Q: How does a small protein grip a surface where greasy side chains lie among charged ones? The site is on a PadR N-terminal domain-containing transcription regulator from Eubacteriales, and the binder is a helical minibinder of 64 residues.

Target: MKNMASLEETIKENFRYGITDMLILKLLTEEDKYVYQITRDLEEKSNGVFKVSKVSLYIPLNRMAQRHFVEEYKMPIKGGRYRKYYRITETGRNYLNFMEKEYRALHKSTLQIMRGGTETPPRGKAN

Starting binder: DMTLEELAELLETAEDDDEFAEIMSAMLELVKAEIRRNGEADDDEEVRELAYRRLRRFADAYFN

The predicted pose of the binder on its target:
Amino acid sequence: MKNMASLEETIKENFRYGITDMLILKLLTEEDKYVYQITRDLEEKSNGVFKVSKVSLYIPLNRMAQRHFVEEYKMPIKGGRYRKYYRITETGRNYLNFMEKEYRALHKSTLQIMRGGTETPPRGKAN
Amino acid sequence: DMTLEELAELLETAEDDDEFAEIMSAMLELVKAEIRRNGEADDDEEVRELAYRRLRRFADAYFN
């Protein structure tokens, strides 16, 4: 059943939508990774803020593969089995750069409004 | 036919990547069909993008 905790989760999802994609792409610039590595790295590097289940992670990965931001390949592991790895593409790197710039601009503007304009803008800033 | 919640329950029991992918694909197609049926979109790319967002929201609520 839905309750106030459900509303809080909805708010968190709304704030994090799109940001998770940016973080996944950033992690893949370090090295090619499979799903478990991405889940672990997100949680550890965010100090628990970005906890994304394996199930939930497949959705943004599938979307980014459809957009050609990442590509998949298989690597052999013990027992003759394979593991699916993801690799960021050059298109994905270009989009990551755009996403980071947009996020930085959004973050700066958001904080300025949240502070209520309590400081006078110094010379050389917007406004 | 199965509901999105019934498919999510089935997904929790998936034991290999092929079964997982099959169930995830069924969930995505169900959301796409709902979007078209409700007249929310009818362009393939628009339907797919809206379906991804809706399914992501569902999965975050259900599994996290």

A: It has to cover nonpolar surface without stranding charges away from water or a partner. All the structures and binding outcomes here are computed rather than measured.

Q: The binder's Ala59, in helix 3, grazes the target's Ser56 and Ile59. Following A59V, how does binding compare with the starting design?

A: It is predicted to be comparable, so alanine stays. Valine packs against the target's Val55 and Ser56, apparently fitting without adding much.

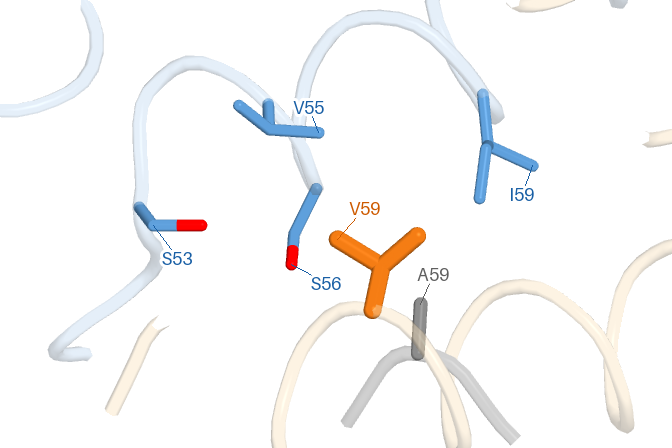
A59V, with the old side chain gray, the new one orange, and the target's Ser53, Val55, Ser56 and Ile59 blue. In every panel, a dashed line is a polar contact in that particular model; the description keeps to bonds found in a majority of the models.

Q: Ser25, in helix 2, has no steady contact with the target. If I only keep variants that improve binding, does S25K qualify?

A: It qualifies; predicted binding goes up, making this the running best. Lysine finds no steady partner either, but the binder's Glu49 gains a salt bridge to the target's Arg63, and its Asp60 a backbone hydrogen bond to Ser56. Any benefit is probably indirect.

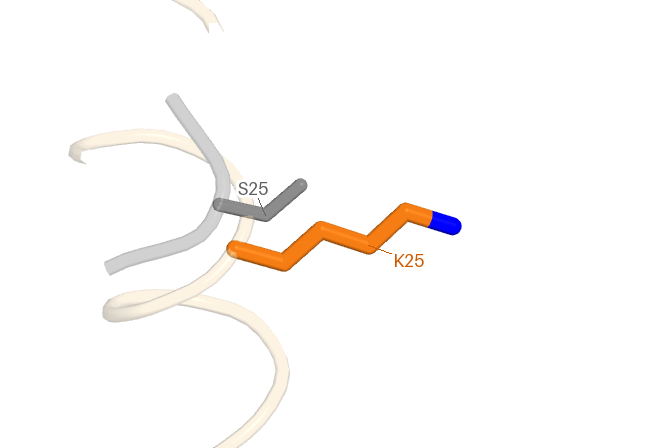
S25K, with no target residue near enough to draw.

Q: Leu11, in helix 1, rests against the target's Val55. Tell me whether L11I leaves binding better or worse than the running best.

A: Better, by prediction, and it is carried forward. Isoleucine also rests on Val55, while the binder's Met24 loses that contact and its Arg56 stops packing on the target's Ser56. The contacts don't explain the gain.

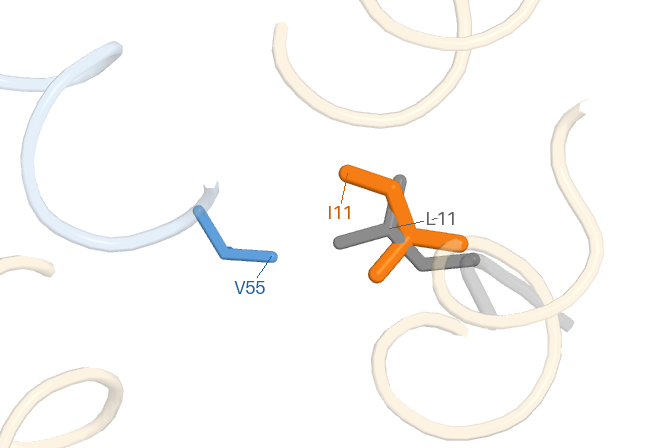
L11I beside the target's Val55.

Q: Phe20, in helix 2, lies against the target's Val55 and Tyr58, and Ala59 against its Ser56. How does F20Q with A59V compare?

A: Predicted binding is comparable, and neither is kept. Gln20 packs on and hydrogen-bonds to Tyr58, while the binder's Val59 touches the target's Val55, Ser56 and Ile59. The aromatic ring seems dispensable, at least in this pairing.

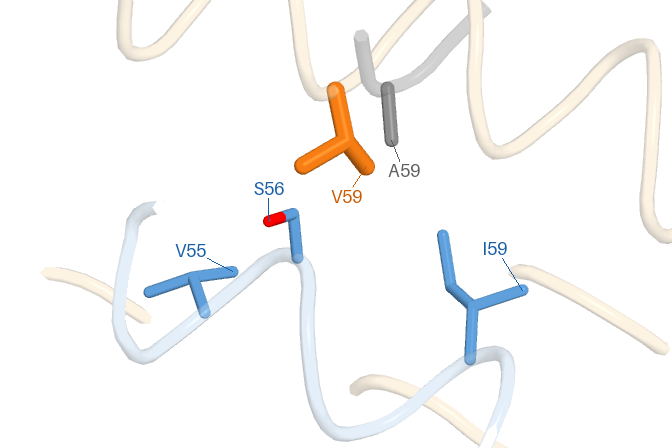
A59V with the target's Val55, Ser56 and Ile59.

Q: In helix 3, Glu45 forms a salt bridge with the target's Arg67, and Leu55 contacts its Ile59. Does E45L with L55Q make the cut?

A: It doesn't; predicted binding falls sharply, and no reliable bound arrangement emerges. Removing a charge pair or putting a polar amide against isoleucine could each be responsible.

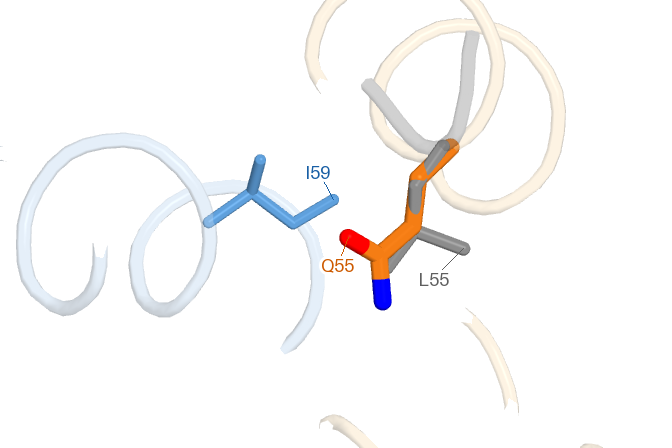
L55Q near the target's Ile59.

Q: Ala21, in helix 2, just brushes the target's Lys84. Is A21S better or worse?

A: Worse, in the prediction. Serine hydrogen-bonds to Lys84, but the binder's Glu45 and Glu49 lose salt bridges to the target's Arg67 and Arg63, respectively. The new bond may not repay those losses.

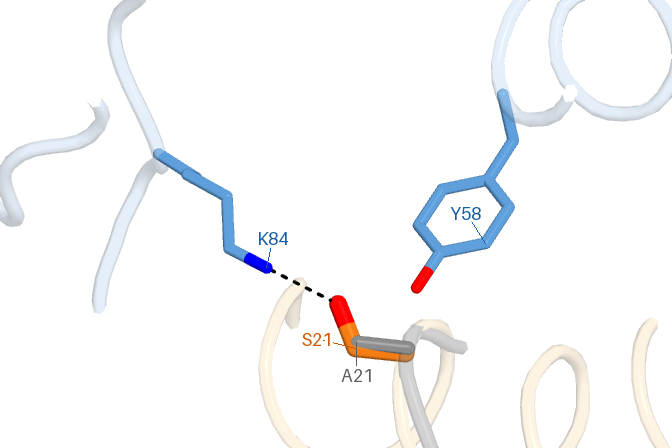
A21S with the target's Tyr58 and Lys84.

Q: Met24, in helix 2, lies against the target's Tyr58 and Ile59. How does the binder fare with M24V?

A: It is predicted to bind far worse. Valine keeps Tyr58 but misses Ile59, and the binder loses salt bridges from Glu45 and Arg53. In this design, the shorter side chain may leave the interface poorly supported.

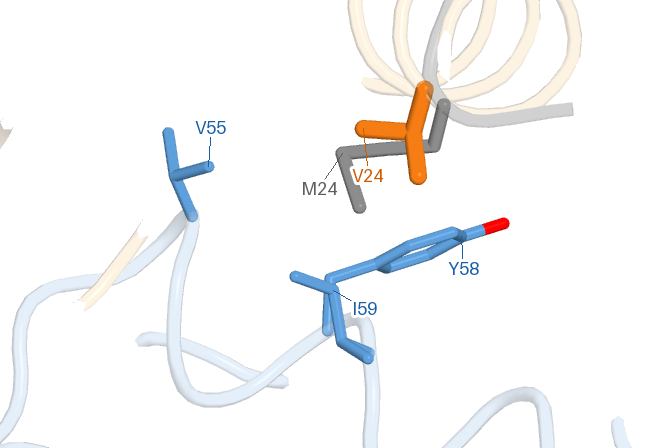
M24V with the target's Val55, Tyr58 and Ile59.

Q: Does F20W qualify, replacing the ring that sits against the target's Val55 and Tyr58?

A: No; computed binding drops steeply, with no dependable placement on the target. Tryptophan's larger ring system may be too bulky here.

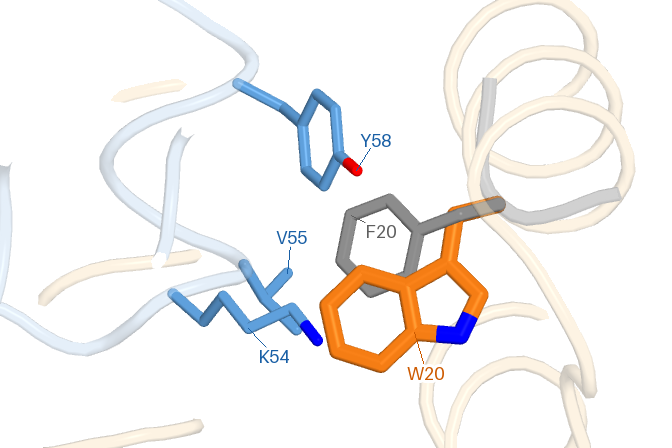
F20W with the target's Lys54, Val55 and Tyr58.

Q: In helix 3, Tyr52 hydrogen-bonds to the target's Asn62 and packs against it and Arg63. The binder's Arg56 lies along the target's Tyr17, Ile59 and Pro60 and hydrogen-bonds to Thr20. Is Y52V with R56F better or worse?

A: Far worse, as modelled, and the binder has no convincing position. Both substitutions remove hydrogen-bonding groups, and valine lacks tyrosine's reach, but their effects can't be separated.

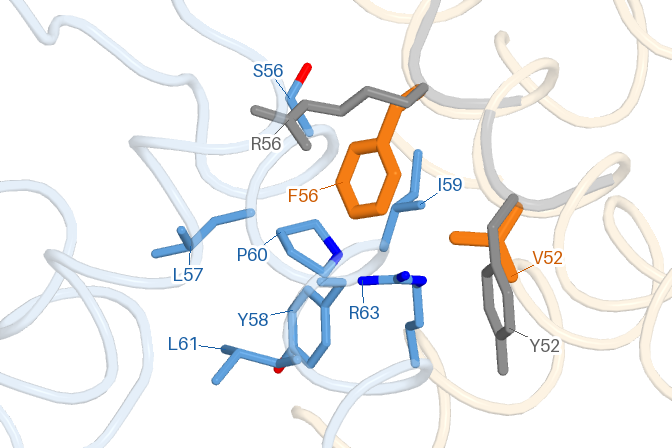
R56F and Y52V laid onto the earlier design's pose, with target residues including Ile59, Pro60 and Arg63.

Q: How does F20D with A59S compare? The old residues touch the target's Val55 and Tyr58, and its Ser56, respectively.

A: Binding is expected to be much weaker, and the complex cannot be modelled with confidence. Aspartate may be too short to cover Tyr58 or pair its charge, and serine favors a helix less than alanine does. Either could matter.

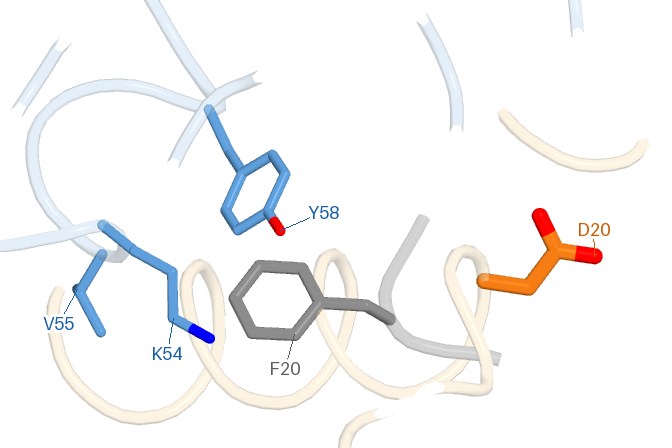
F20D with the target's Lys54, Val55 and Tyr58.

Q: In helix 3, Arg53 forms a salt bridge with the target's Glu13, hydrogen-bonds to Asn14 and leans on Tyr17. The binder's Phe63 contacts the target's Val55. Is R53M with F63W worth keeping?

A: No; predicted binding goes down. Met53 retains only Tyr17, Trp63 still meets Val55, and the binder's Arg57 also loses its bridge to Glu13. Lost charge pairing is a plausible cause, though tryptophan may contribute.

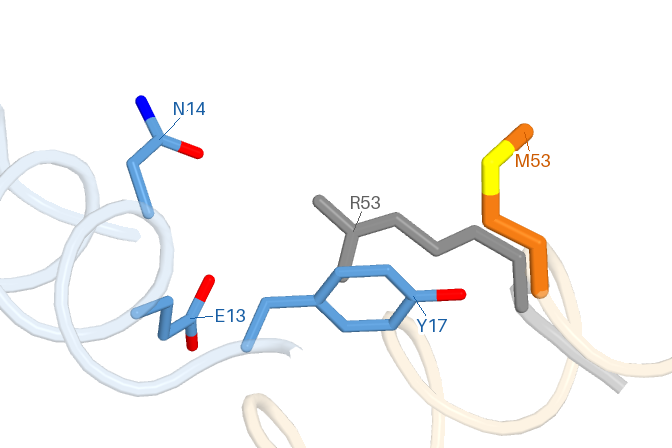
R53M with the target's Glu13, Asn14 and Tyr17.

Q: The binder's Arg56 touches the target's Tyr17, Thr20, Ile59 and Pro60. Is R56W better or worse?

A: Neither; predicted binding looks about equal, so arginine stays. Tryptophan touches all those residues, spreads onto the target's Arg16, Val52 and Ser56, and hydrogen-bonds to Glu13. Its broad coverage may only offset losing the Thr20 hydrogen bond and other contacts.

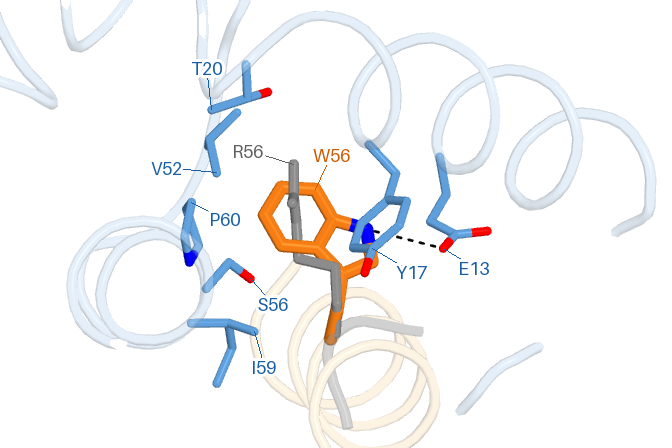
R56W with target residues including Glu13, Tyr17, Thr20, Ile59 and Pro60.

Q: The binder's Glu49, in helix 3, forms salt bridges with the target's Arg63 and Arg67, while Phe20 covers Val55 and Tyr58. How does F20I with E49Q compare?

A: It is predicted to bind far worse. Ile20 keeps only Tyr58, and neutral Gln49 scarcely reaches the arginines. Losing the acid probably hurts, but isoleucine may share the blame.

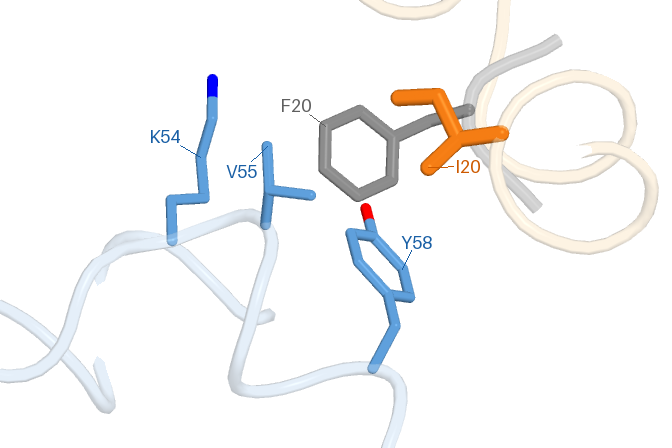
F20I with the target's Lys54, Val55 and Tyr58.

Q: Does R56N qualify, replacing the arginine that spans the target's Tyr17, Thr20, Ile59 and Pro60?

A: It doesn't; predicted binding declines. Asparagine hydrogen-bonds to the target's Glu13 and keeps Tyr17 and Ile59, but gives up Thr20 and Pro60. Since tryptophan is tolerated, reach seems more important here than positive charge.

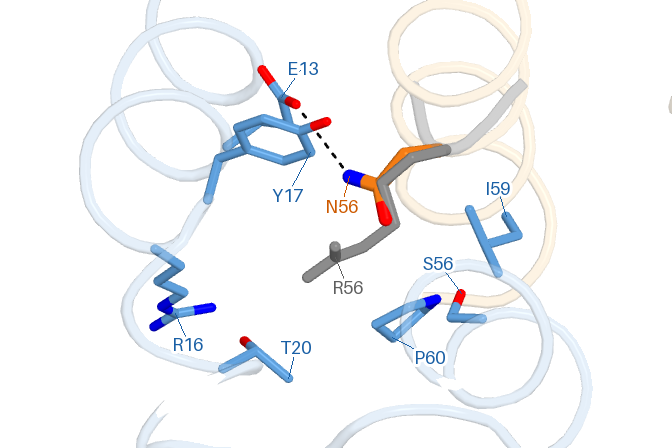
R56N with target residues including Glu13, Tyr17, Thr20, Ile59 and Pro60.

Q: The binder's Ala59 sits against the target's Ser56. Is A59N better or worse?

A: Far worse, by prediction, with no trustworthy binding geometry. Valine fits here, so size alone is an unlikely reason. A polar amide may be poorly suited to the neighborhood of the target's Val55 and Ile59.

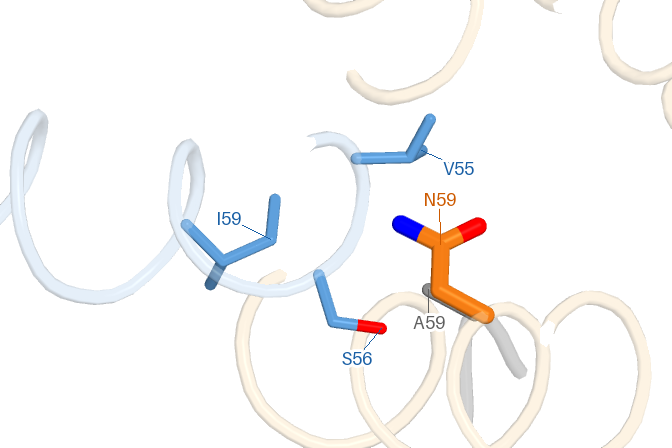
A59N with the target's Val55, Ser56 and Ile59.

Q: Phe20 contacts the target's Val55 and Tyr58, while the binder's Tyr62, in helix 3, has no steady partner on the target. How does F20E with Y62R compare?

A: It is predicted to bind better and becomes the running best. Glu20 packs on and hydrogen-bonds to Tyr58, as glutamine does, and forms a salt bridge with the target's Lys54. The binder's Asp16, Asp17 and Asp18 gain contacts with the target's Tyr82, Arg83 and Lys84, respectively. Glutamate may offer reach that aspartate lacks and charge that glutamine lacks. Arg62 makes no steady contact, but an indirect contribution remains possible.

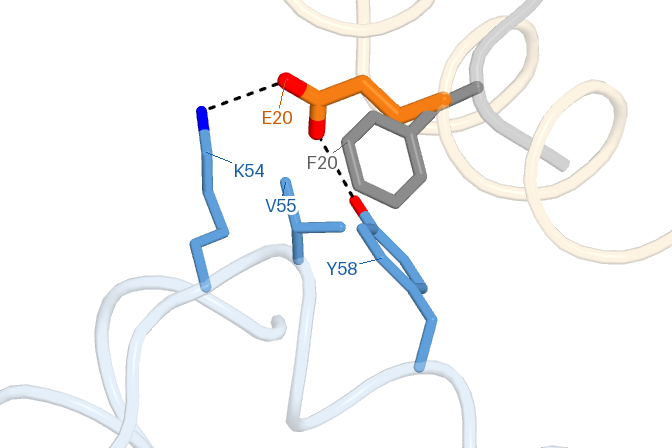
F20E with the target's Lys54, Val55 and Tyr58.

Q: The binder's Glu15, in a loop, grazes the target's Arg81, and Met24 now touches its Tyr58, Ile59 and Asn62. Does E15H with M24V qualify?

A: It qualifies; predicted binding rises, and both are kept. His15 makes a backbone hydrogen bond to Arg81, while Val24 touches only Tyr58. M24V alone is predicted to be very damaging in the earlier design, so its effect may depend on context. Perhaps the new contacts around the loop make methionine's reach less necessary, or histidine outweighs a cost from valine.

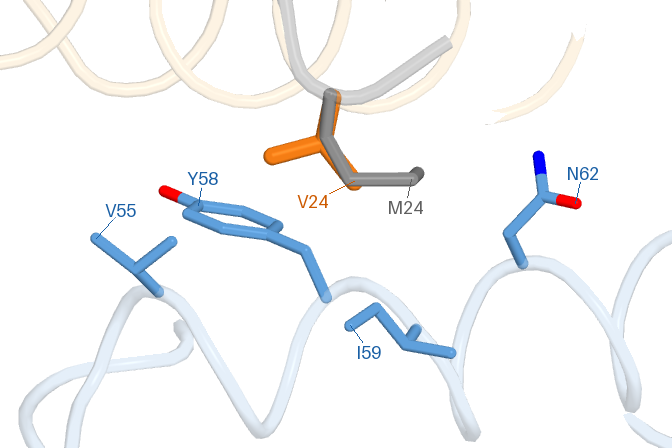
M24V with the target's Val55, Tyr58, Ile59 and Asn62.

Q: Which design is best overall?

A: That last variant, which carries L11I, E15H, F20E, M24V, S25K and Y62R. It is predicted to bind far better than the start, with a confidently modelled interface.

Final binder: DMTLEELAELIETAHDDDEEAEIVKAMLELVKAEIRRNGEADDDEEVRELAYRRLRRFADARFN

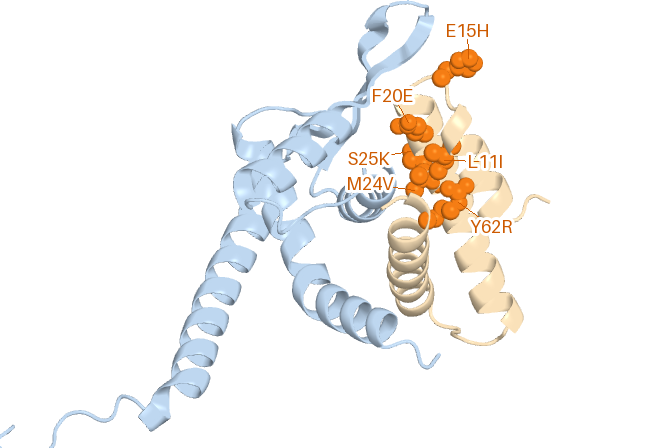
The final complex, with the target pale blue, the binder pale orange and side chains that differ from the start as orange spheres.

Q: So what does this target want from a binder?

A: The predictions favor a nonpolar center with charge pairs around it. The binder's Ile11 and Phe63 cover the target's Val55, while its Tyr52 and Leu55 cover the target's Ile59, with Tyr52 also hydrogen-bonding to Asn62. Binder position 56 suits a large side chain, arginine or tryptophan, and position 59 a small nonpolar one.

Around that center, they favor Glu20 against the target's Lys54 and Tyr58, Glu49 against Arg67, and Arg53 and Arg57 along the target helix bearing Glu13, Asn14 and Tyr17. Binder residues 15 to 18, mostly aspartates, meet the basic strand from Arg81 to Lys84. Much of this rests on contacts and paired substitutions, so individual contributions are uncertain.

They disfavor tryptophan at binder position 20, serine at 21, asparagine at 56 or 59, and shortening Met24 without the accompanying changes. Extra contacts alone don't ensure better predicted binding, so each substitution needs judging in the design that will carry it.